# Side-chain substitutions in a minibinder against an alpha/beta hydrolase

A site that mixes hydrophobic side chains, charged groups and accessible backbone poses a chemical problem: a binder must fit its shape while compensating for the water it strips from polar atoms. Here the site belongs to an alpha/beta hydrolase family protein from Pseudonocardia, and its partner is a minibinder of 66 residues.

Target sequence: MAGLIYCSGLGIGWSIHRATYKARQAQRLTAAERTRSDELAARNRTWDEEVEWRTLSWLPDFVDPGRARQWAASDASTPLALNLACNRAFNAETSAWTADDEISRWSAVTCPVWIVHGEGDPRPADGPRTLASILPDAGIHEIADAGHQPWRERPDVVAQILTAVAAHASGPS

Starting binder sequence: MKVKKHPLMPFPKGSQFTKDENGNTVLVLVQQYDPKTKIAYAVLLRLDKDKNLSPEPPYEEVEIID

All structures and effects on binding are computational judgments of a predicted interface, not measurements. Each variant is made from the current lead, the best design so far, and compared with it.

## 1. L29I+L53R

Introducing L29I+L53R into the binder greatly decreases its predicted affinity. In the starting design, the binder's Leu29, on strand 3, rests against target Trp151, while its loop residue Leu53 covers target Pro155, Val158 and Ala159. The variant cannot be placed reliably on the target. A charge on that nonpolar patch is a plausible cause, but the altered branching at position 29 may also matter. The starting design remains the current lead.

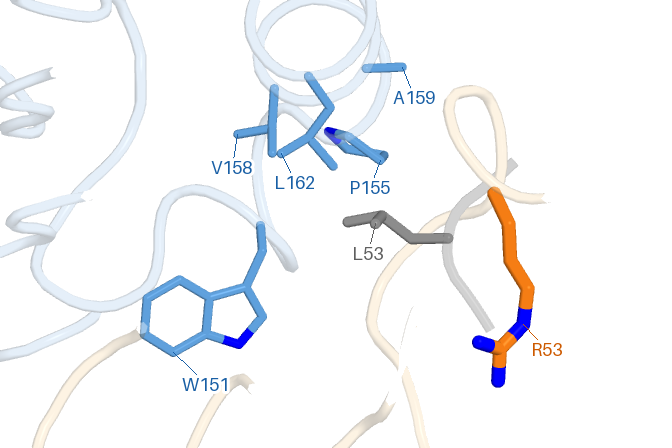
L53R, with the old side chain in gray, the new one in orange, and target residues including Pro155, Val158 and Ala159 in blue. In every panel, a dashed line is a polar contact in that particular model; the text goes by what most predictions agree on, which may be fewer bonds.

## 2. L8Q

Against the target, L8Q makes for a better predicted binder. The binder's loop residue Leu8 offers only nonpolar contact with target Val109. Glutamine keeps that contact, reaches target Cys111, and hydrogen-bonds to the backbone of Thr110 and Cys111 and to the Thr110 side chain. Nearby, binder His6 gains a hydrogen bond to the backbone of target Ala2. The amide probably helps by satisfying polar groups that leucine cannot. L8Q is carried forward.

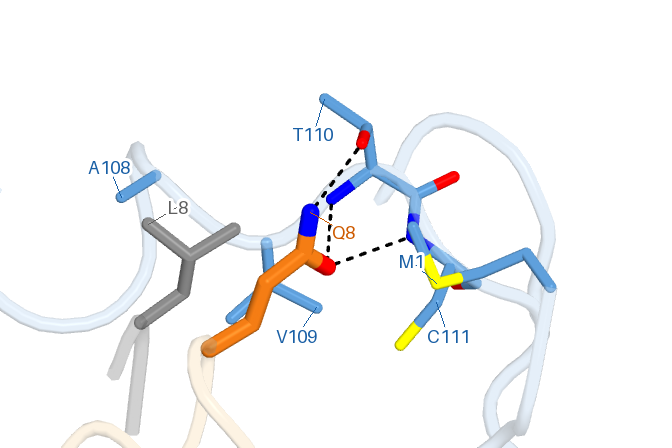
L8Q beside target Val109, Thr110 and Cys111.

## 3. Y59A

Modelled engagement of the target by the Y59A variant persists essentially unchanged. Tyr59, on binder strand 5, only grazes target Asp75 in the current lead, and alanine has no lasting contact. Although a few contacts shift elsewhere, the ring appears to contribute little. The substitution is not kept.

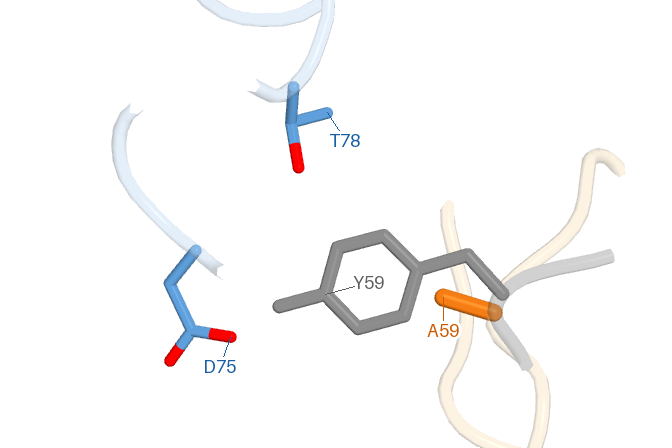
Y59A with target Asp75 and Thr78.

## 4. L45E+L47V

The L45E+L47V variant gives a large loss of predicted affinity. Binder Leu45, on strand 4, lies against target Trp151, and binder Leu47, in a loop, meets Ala159, Leu162 and Thr163 on a target helix. No dependable bound arrangement emerges for the variant. Glutamate would be costly to bury, and valine may be too short to reach the helix, but these effects cannot be separated. Both leucines stay.

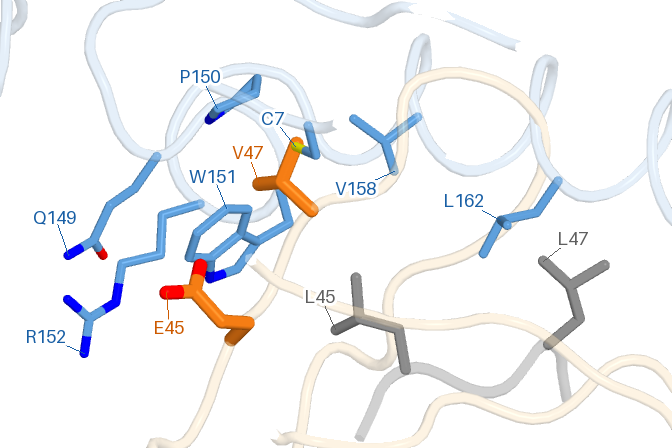
L45E+L47V laid onto the current lead's pose, with target residues including Trp151, Val158 and Leu162.

## 5. K13I+S15I

Benchmarked against the current lead, the K13I+S15I variant ranks lower for predicted binding. Binder loop position 13 contacts target Phe90 as either lysine or isoleucine. Binder Ser15 lightly brushes the target strand at Leu4, Ile5 and Cys7, whereas isoleucine presses on Ile5 and Cys7. Elsewhere, contacts with target Leu82, Trp114 and Ala166 disappear. Bulk beside the strand may disturb the binder's seating, although neither substitution is tested alone. Neither is retained.

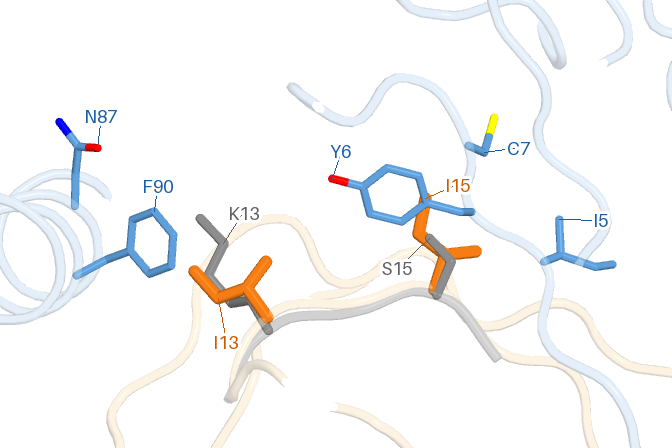
K13I+S15I near target Ile5, Cys7 and Phe90.

## 6. F11Y+V43W

Computed against the current lead, F11Y+V43W is roughly flat for binding. The binder's loop residue Phe11 nestles among target Trp97, Arg105 and Trp106, but tyrosine retains only Trp97. On binder strand 4, Val43 scarcely reaches target Trp151, while tryptophan spreads across Asp75, Gln149 and Trp151. A loss at one site may offset a gain at the other, or both may be unimportant. The current lead stands.

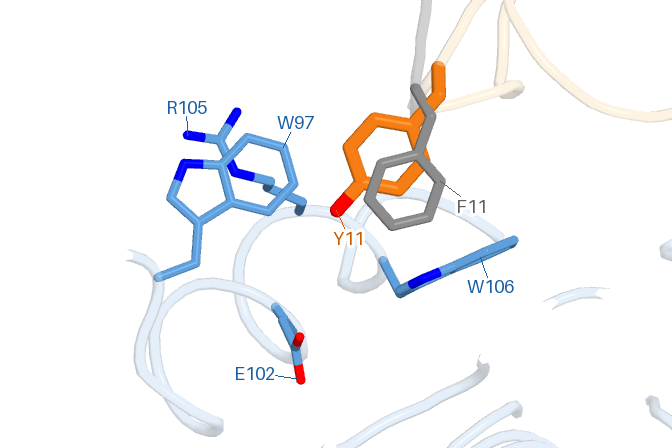
F11Y among target Trp97, Arg105 and Trp106.

## 7. K13Y+V43M

Introducing K13Y+V43M into the binder increases its predicted affinity. The local contacts do not explain why: binder Tyr13 loses the lysine's steady contact with target Phe90, and binder Met43 only skims target Trp151 and Arg152. Elsewhere, binder Phe17 gains target Leu162 and binder Leu29 gains target Cys7, while other contacts with target Phe90 and Asn83 lapse. The hydrophobic face may settle more favorably, but neither substitution can be credited alone. Both are carried forward.

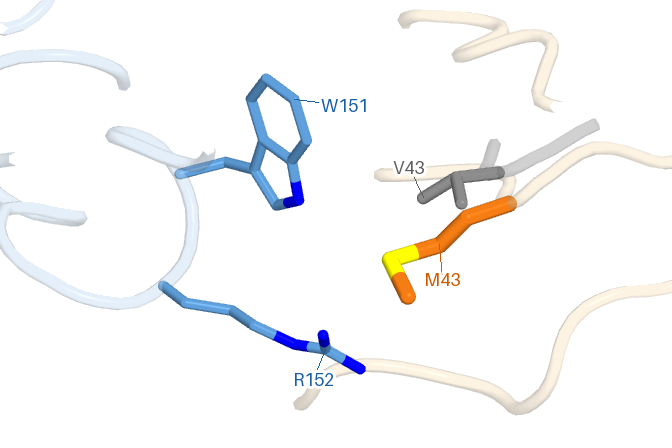
V43M beside target Trp151 and Arg152.

## 8. K51G

Against the target, K51G makes for a binder of about the same predicted strength. The binder's loop residue Lys51 leans on target Thr163, whereas glycine, which lacks a side chain, makes only marginal contact with target Ala159. The lysine's packing therefore seems dispensable, but removing it brings no advantage, and Lys51 stays.

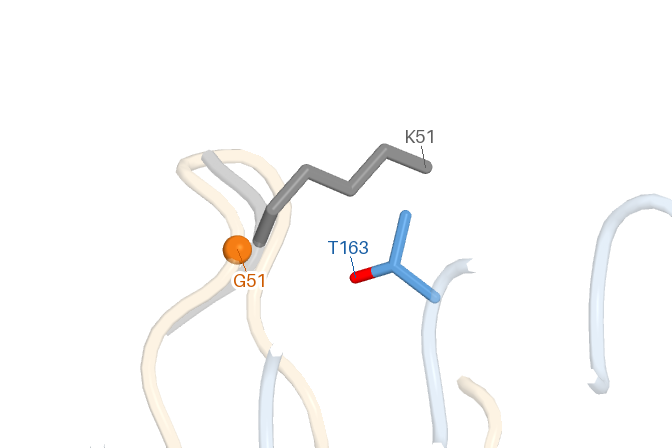
K51G next to target Thr163.

## 9. Y41M+Y59K

Predicted engagement of the target by the Y41M+Y59K variant holds about steady. On binder strand 4, position 41 trades target Leu80 for Leu82. Binder Lys59 turns the tyrosine's faint contact with target Asp75 into a salt bridge, but also approaches the positive charge of target Arg152. Repulsion and the cost of shedding water may cancel the attraction, so an ion pair must be judged with its neighbors. The current lead is unchanged.

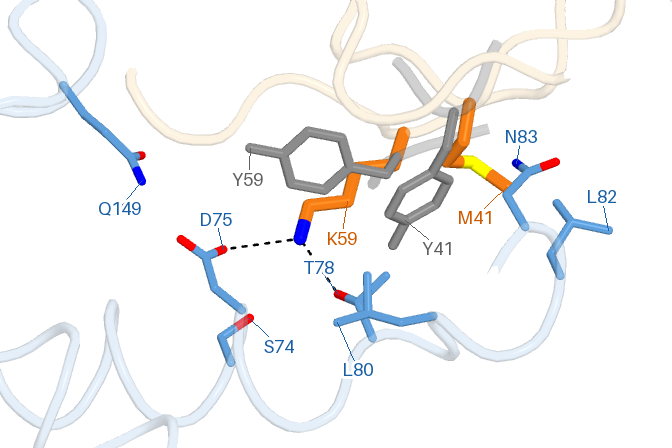
Y41M+Y59K with target Asp75, Leu80 and Leu82.

## 10. H6Y+Y41T

Set beside the current lead, the H6Y+Y41T variant ranks lower for computed binding. The binder's loop residue His6 touches target Met1, Ala2, Leu4 and Cys111 and hydrogen-bonds to the Ala2 backbone. Tyrosine keeps only Leu4, the binder shifts, and its Gln8 loses the hydrogen bonds to target Thr110. Binder position 41 still meets target Leu80. This points to disruption around position 6 as the likelier cause, without proving it. The variant is set aside.

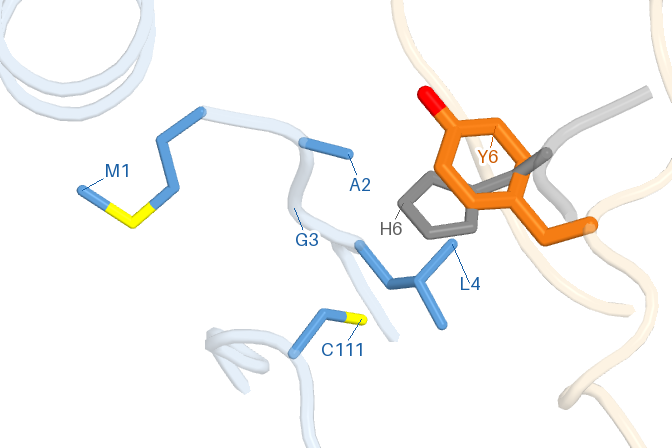
H6Y near target Met1, Ala2, Leu4 and Cys111.

## 11. K51R+N52Q

The computed comparison of K51R+N52Q with the current lead is about neutral for binding. Binder Arg51 preserves the lysine's contact with target Thr163 and adds a hydrogen bond to it. Next along the loop, Gln52 gives up the asparagine's glancing contact with target Ala159. The new hydrogen bond may merely replace one with water. Neither substitution is kept.

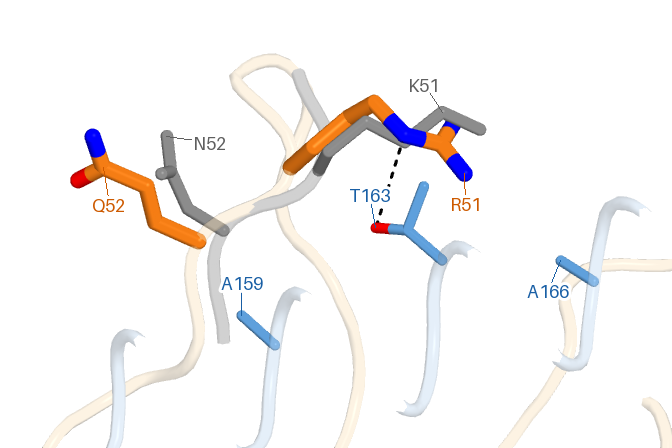
K51R+N52Q alongside target Ala159, Thr163 and Ala166.

## 12. H6N+F17L

Introducing H6N+F17L into the binder raises its predicted affinity. Binder Asn6 touches less of the target than histidine does, yet preserves the Ala2 backbone hydrogen bond and the Leu4 contact. On binder strand 2, Phe17 spans target Leu4, Ile5, Leu162 and Val165, whereas leucine meets only Ile5.

Meanwhile, binder Ser15 gains a hydrogen bond to the backbone of target Ile5 and binder Pro10 settles on target Arg105, although binder Glu56 loses a salt bridge with target Arg152. Smaller side chains may let the binder sit better along the target strand, but their separate contributions are unknown. Both are carried forward.

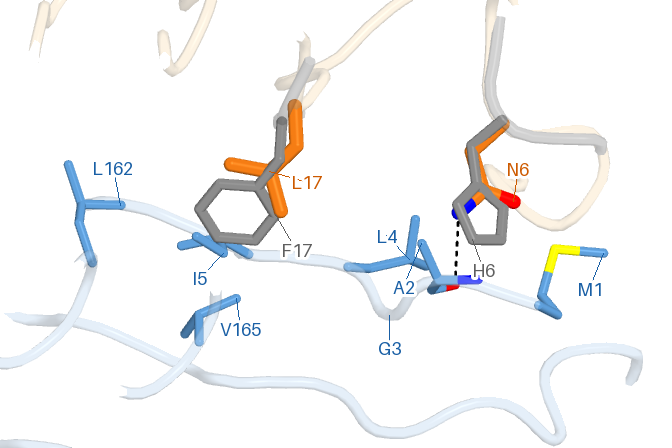
H6N+F17L with target Ala2, Leu4, Ile5, Leu162 and Val165.

## 13. Y41V+P55M

Against the target, Y41V+P55M makes for a binder predicted to be much the same. Binder Tyr41 only skirts target Thr78 and Pro79, while valine rests on Leu80. In a binder loop, Met55 lies against target Arg152, which proline merely grazes along with Trp151 and Pro155. Binder Leu53, however, loses target Ala159. The redistributed packing apparently yields no net benefit, and the current lead stands.

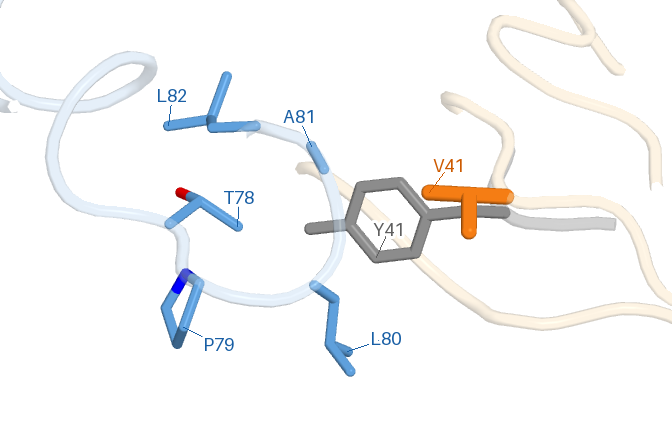
Y41V beside target Thr78, Pro79 and Leu80.

## 14. Y41F+E56Q

Modelled engagement of the target by the Y41F+E56Q variant stays about level. Without the tyrosine hydroxyl, binder Phe41 makes fuller contact with the target at Thr78, Leu80 and Ala81. Binder loop position 56 hardly reaches target Trp71, whether charged or neutral. Extra packing in this region again seems to count for little, and the variant is not adopted.

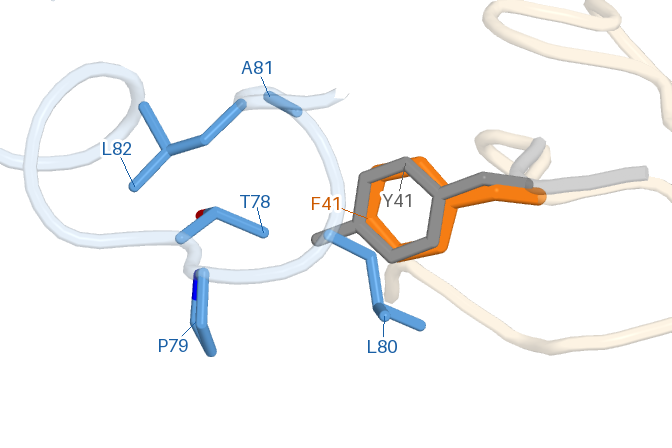
Y41F near target Thr78, Leu80 and Ala81.

## 15. S15T+L27F

Benchmarked against the current lead, the S15T+L27F variant ranks far lower for predicted binding. Binder Thr15 keeps the serine's hydrogen bond to the backbone of target Ile5 and adds packing there. On strand 3, binder Phe27 retains the leucine's contacts with target Ile5 and Leu162 and adds Val165.

These local contacts do not explain so large a drop. Elsewhere, binder Leu29 loses target Cys7, and binder Tyr59 loses a hydrogen bond to target Asp75. Added bulk at either position may wedge apart a closely fitted region. Ser15 and Leu27 stay.

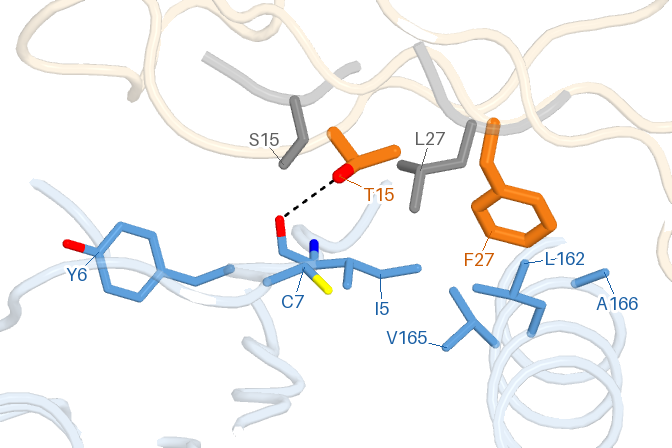
S15T+L27F among target Ile5, Cys7, Leu162 and Val165.

## 16. L29E

Computed against the current lead, L29E is strongly negative for binding. Binder Leu29 bridges target Cys7 and Trp151, while glutamate retains only Trp151. A regained salt bridge between binder Glu56 and target Arg152 does not make up the difference. This single substitution isolates position 29, where the likely penalty is burying a carboxylate in a space suited to leucine. The current lead is retained.

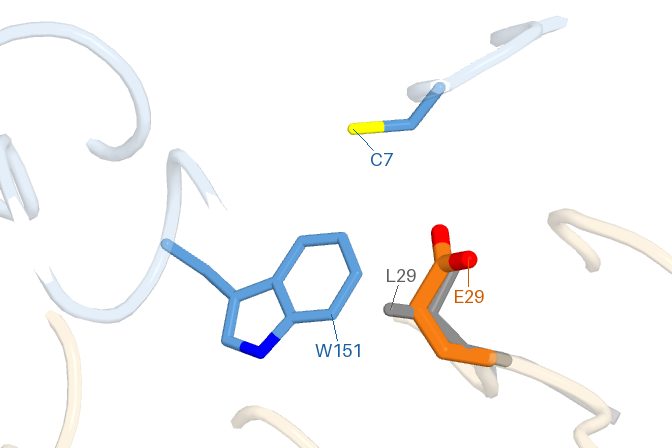
L29E with target Cys7 and Trp151.

## 17. K51H

Introducing K51H into the binder leaves its predicted affinity about unchanged. Binder Lys51 now makes only slight contact with target Ala159 and Thr163, and histidine sits more fully against Thr163. Since glycine and arginine are also tolerated, this position probably contributes little. Lys51 remains.

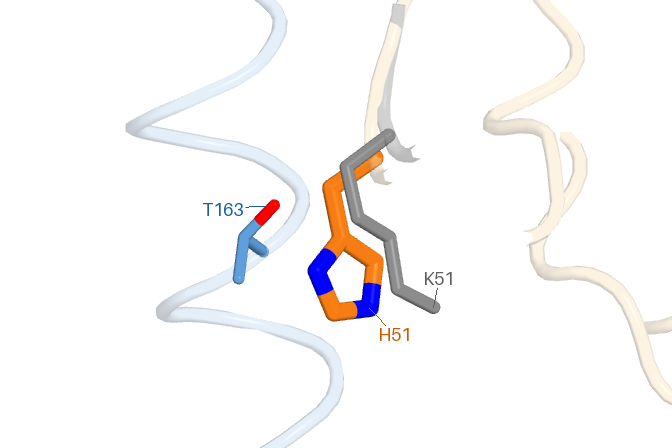
K51H beside target Thr163.

## 18. L53F+E56H

Against the target, L53F+E56H makes for a binder of similar predicted affinity. Binder Phe53 keeps the leucine's contacts with target Val158, Ala159 and Leu162 and extends to Trp151 and Pro155. Binder His56 rests on target Trp71 and Arg152, where glutamate only brushes Trp71, while binder Tyr59 loses its hydrogen bond to target Asp75. Leucine may already cover this nonpolar patch adequately. Neither substitution is carried forward.

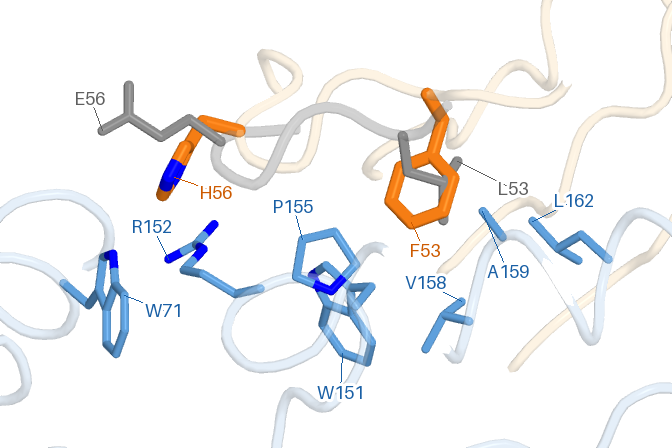
L53F+E56H with target Trp71, Trp151, Arg152, Pro155 and Val158.

## The resulting design and what the target wants

The best design overall is variant 12, which carries H6N+L8Q+K13Y+F17L+V43M and ranks far above the starting design for predicted binding.

Final binder sequence: MKVKKNPQMPFPYGSQLTKDENGNTVLVLVQQYDPKTKIAYAMLLRLDKDKNLSPEPPYEEVEIID

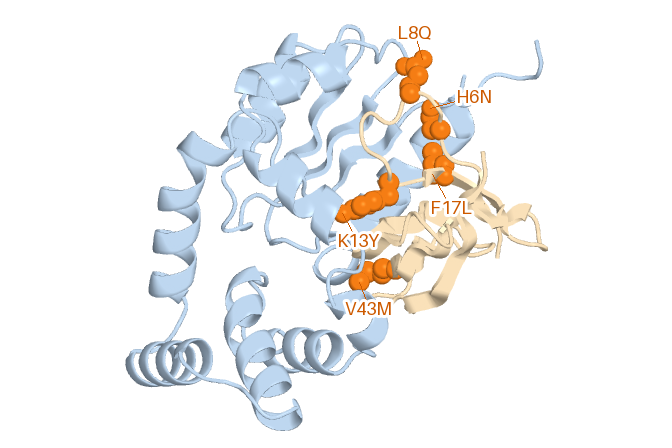
The whole final complex, with the target in pale blue, the binder in pale orange and side chains that differ from the start as orange spheres.

The final interface is modelled with confidence, and the predictions favor a closely fitted hydrophobic center. Binder Leu17, Leu27 and Leu29 together cover target Ile5 and Cys7, while binder Leu29, Met43, Leu45 and Pro57 surround target Trp151. Binder Leu47 and Leu53 lie along the target helix around Ala159 and Leu162. The binder's Phe11 adds aromatic contact with target Trp97 and Trp106, and in this final model its Tyr13 does reach target Phe90.

Along the target's backbone, the predictions favor modestly sized polar side chains: binder Asn6 for target Ala2, Gln8 for target Thr110 and Cys111, and Ser15 for target Ile5. Of these, only glutamine's benefit is shown by a single substitution. Binder positions 41, 51, 56 and 59 accept varied chemistry with little apparent reward.

The clearest thing to avoid is a negative charge at binder position 29. Paired substitutions also caution against charge at 45 or 53, tyrosine at 6, a branched side chain at 15 and an aromatic ring at 27. Overall, the predictions favor leucine-sized nonpolar groups at the center, bordered by side chains that hydrogen-bond to the target's backbone without crowding it.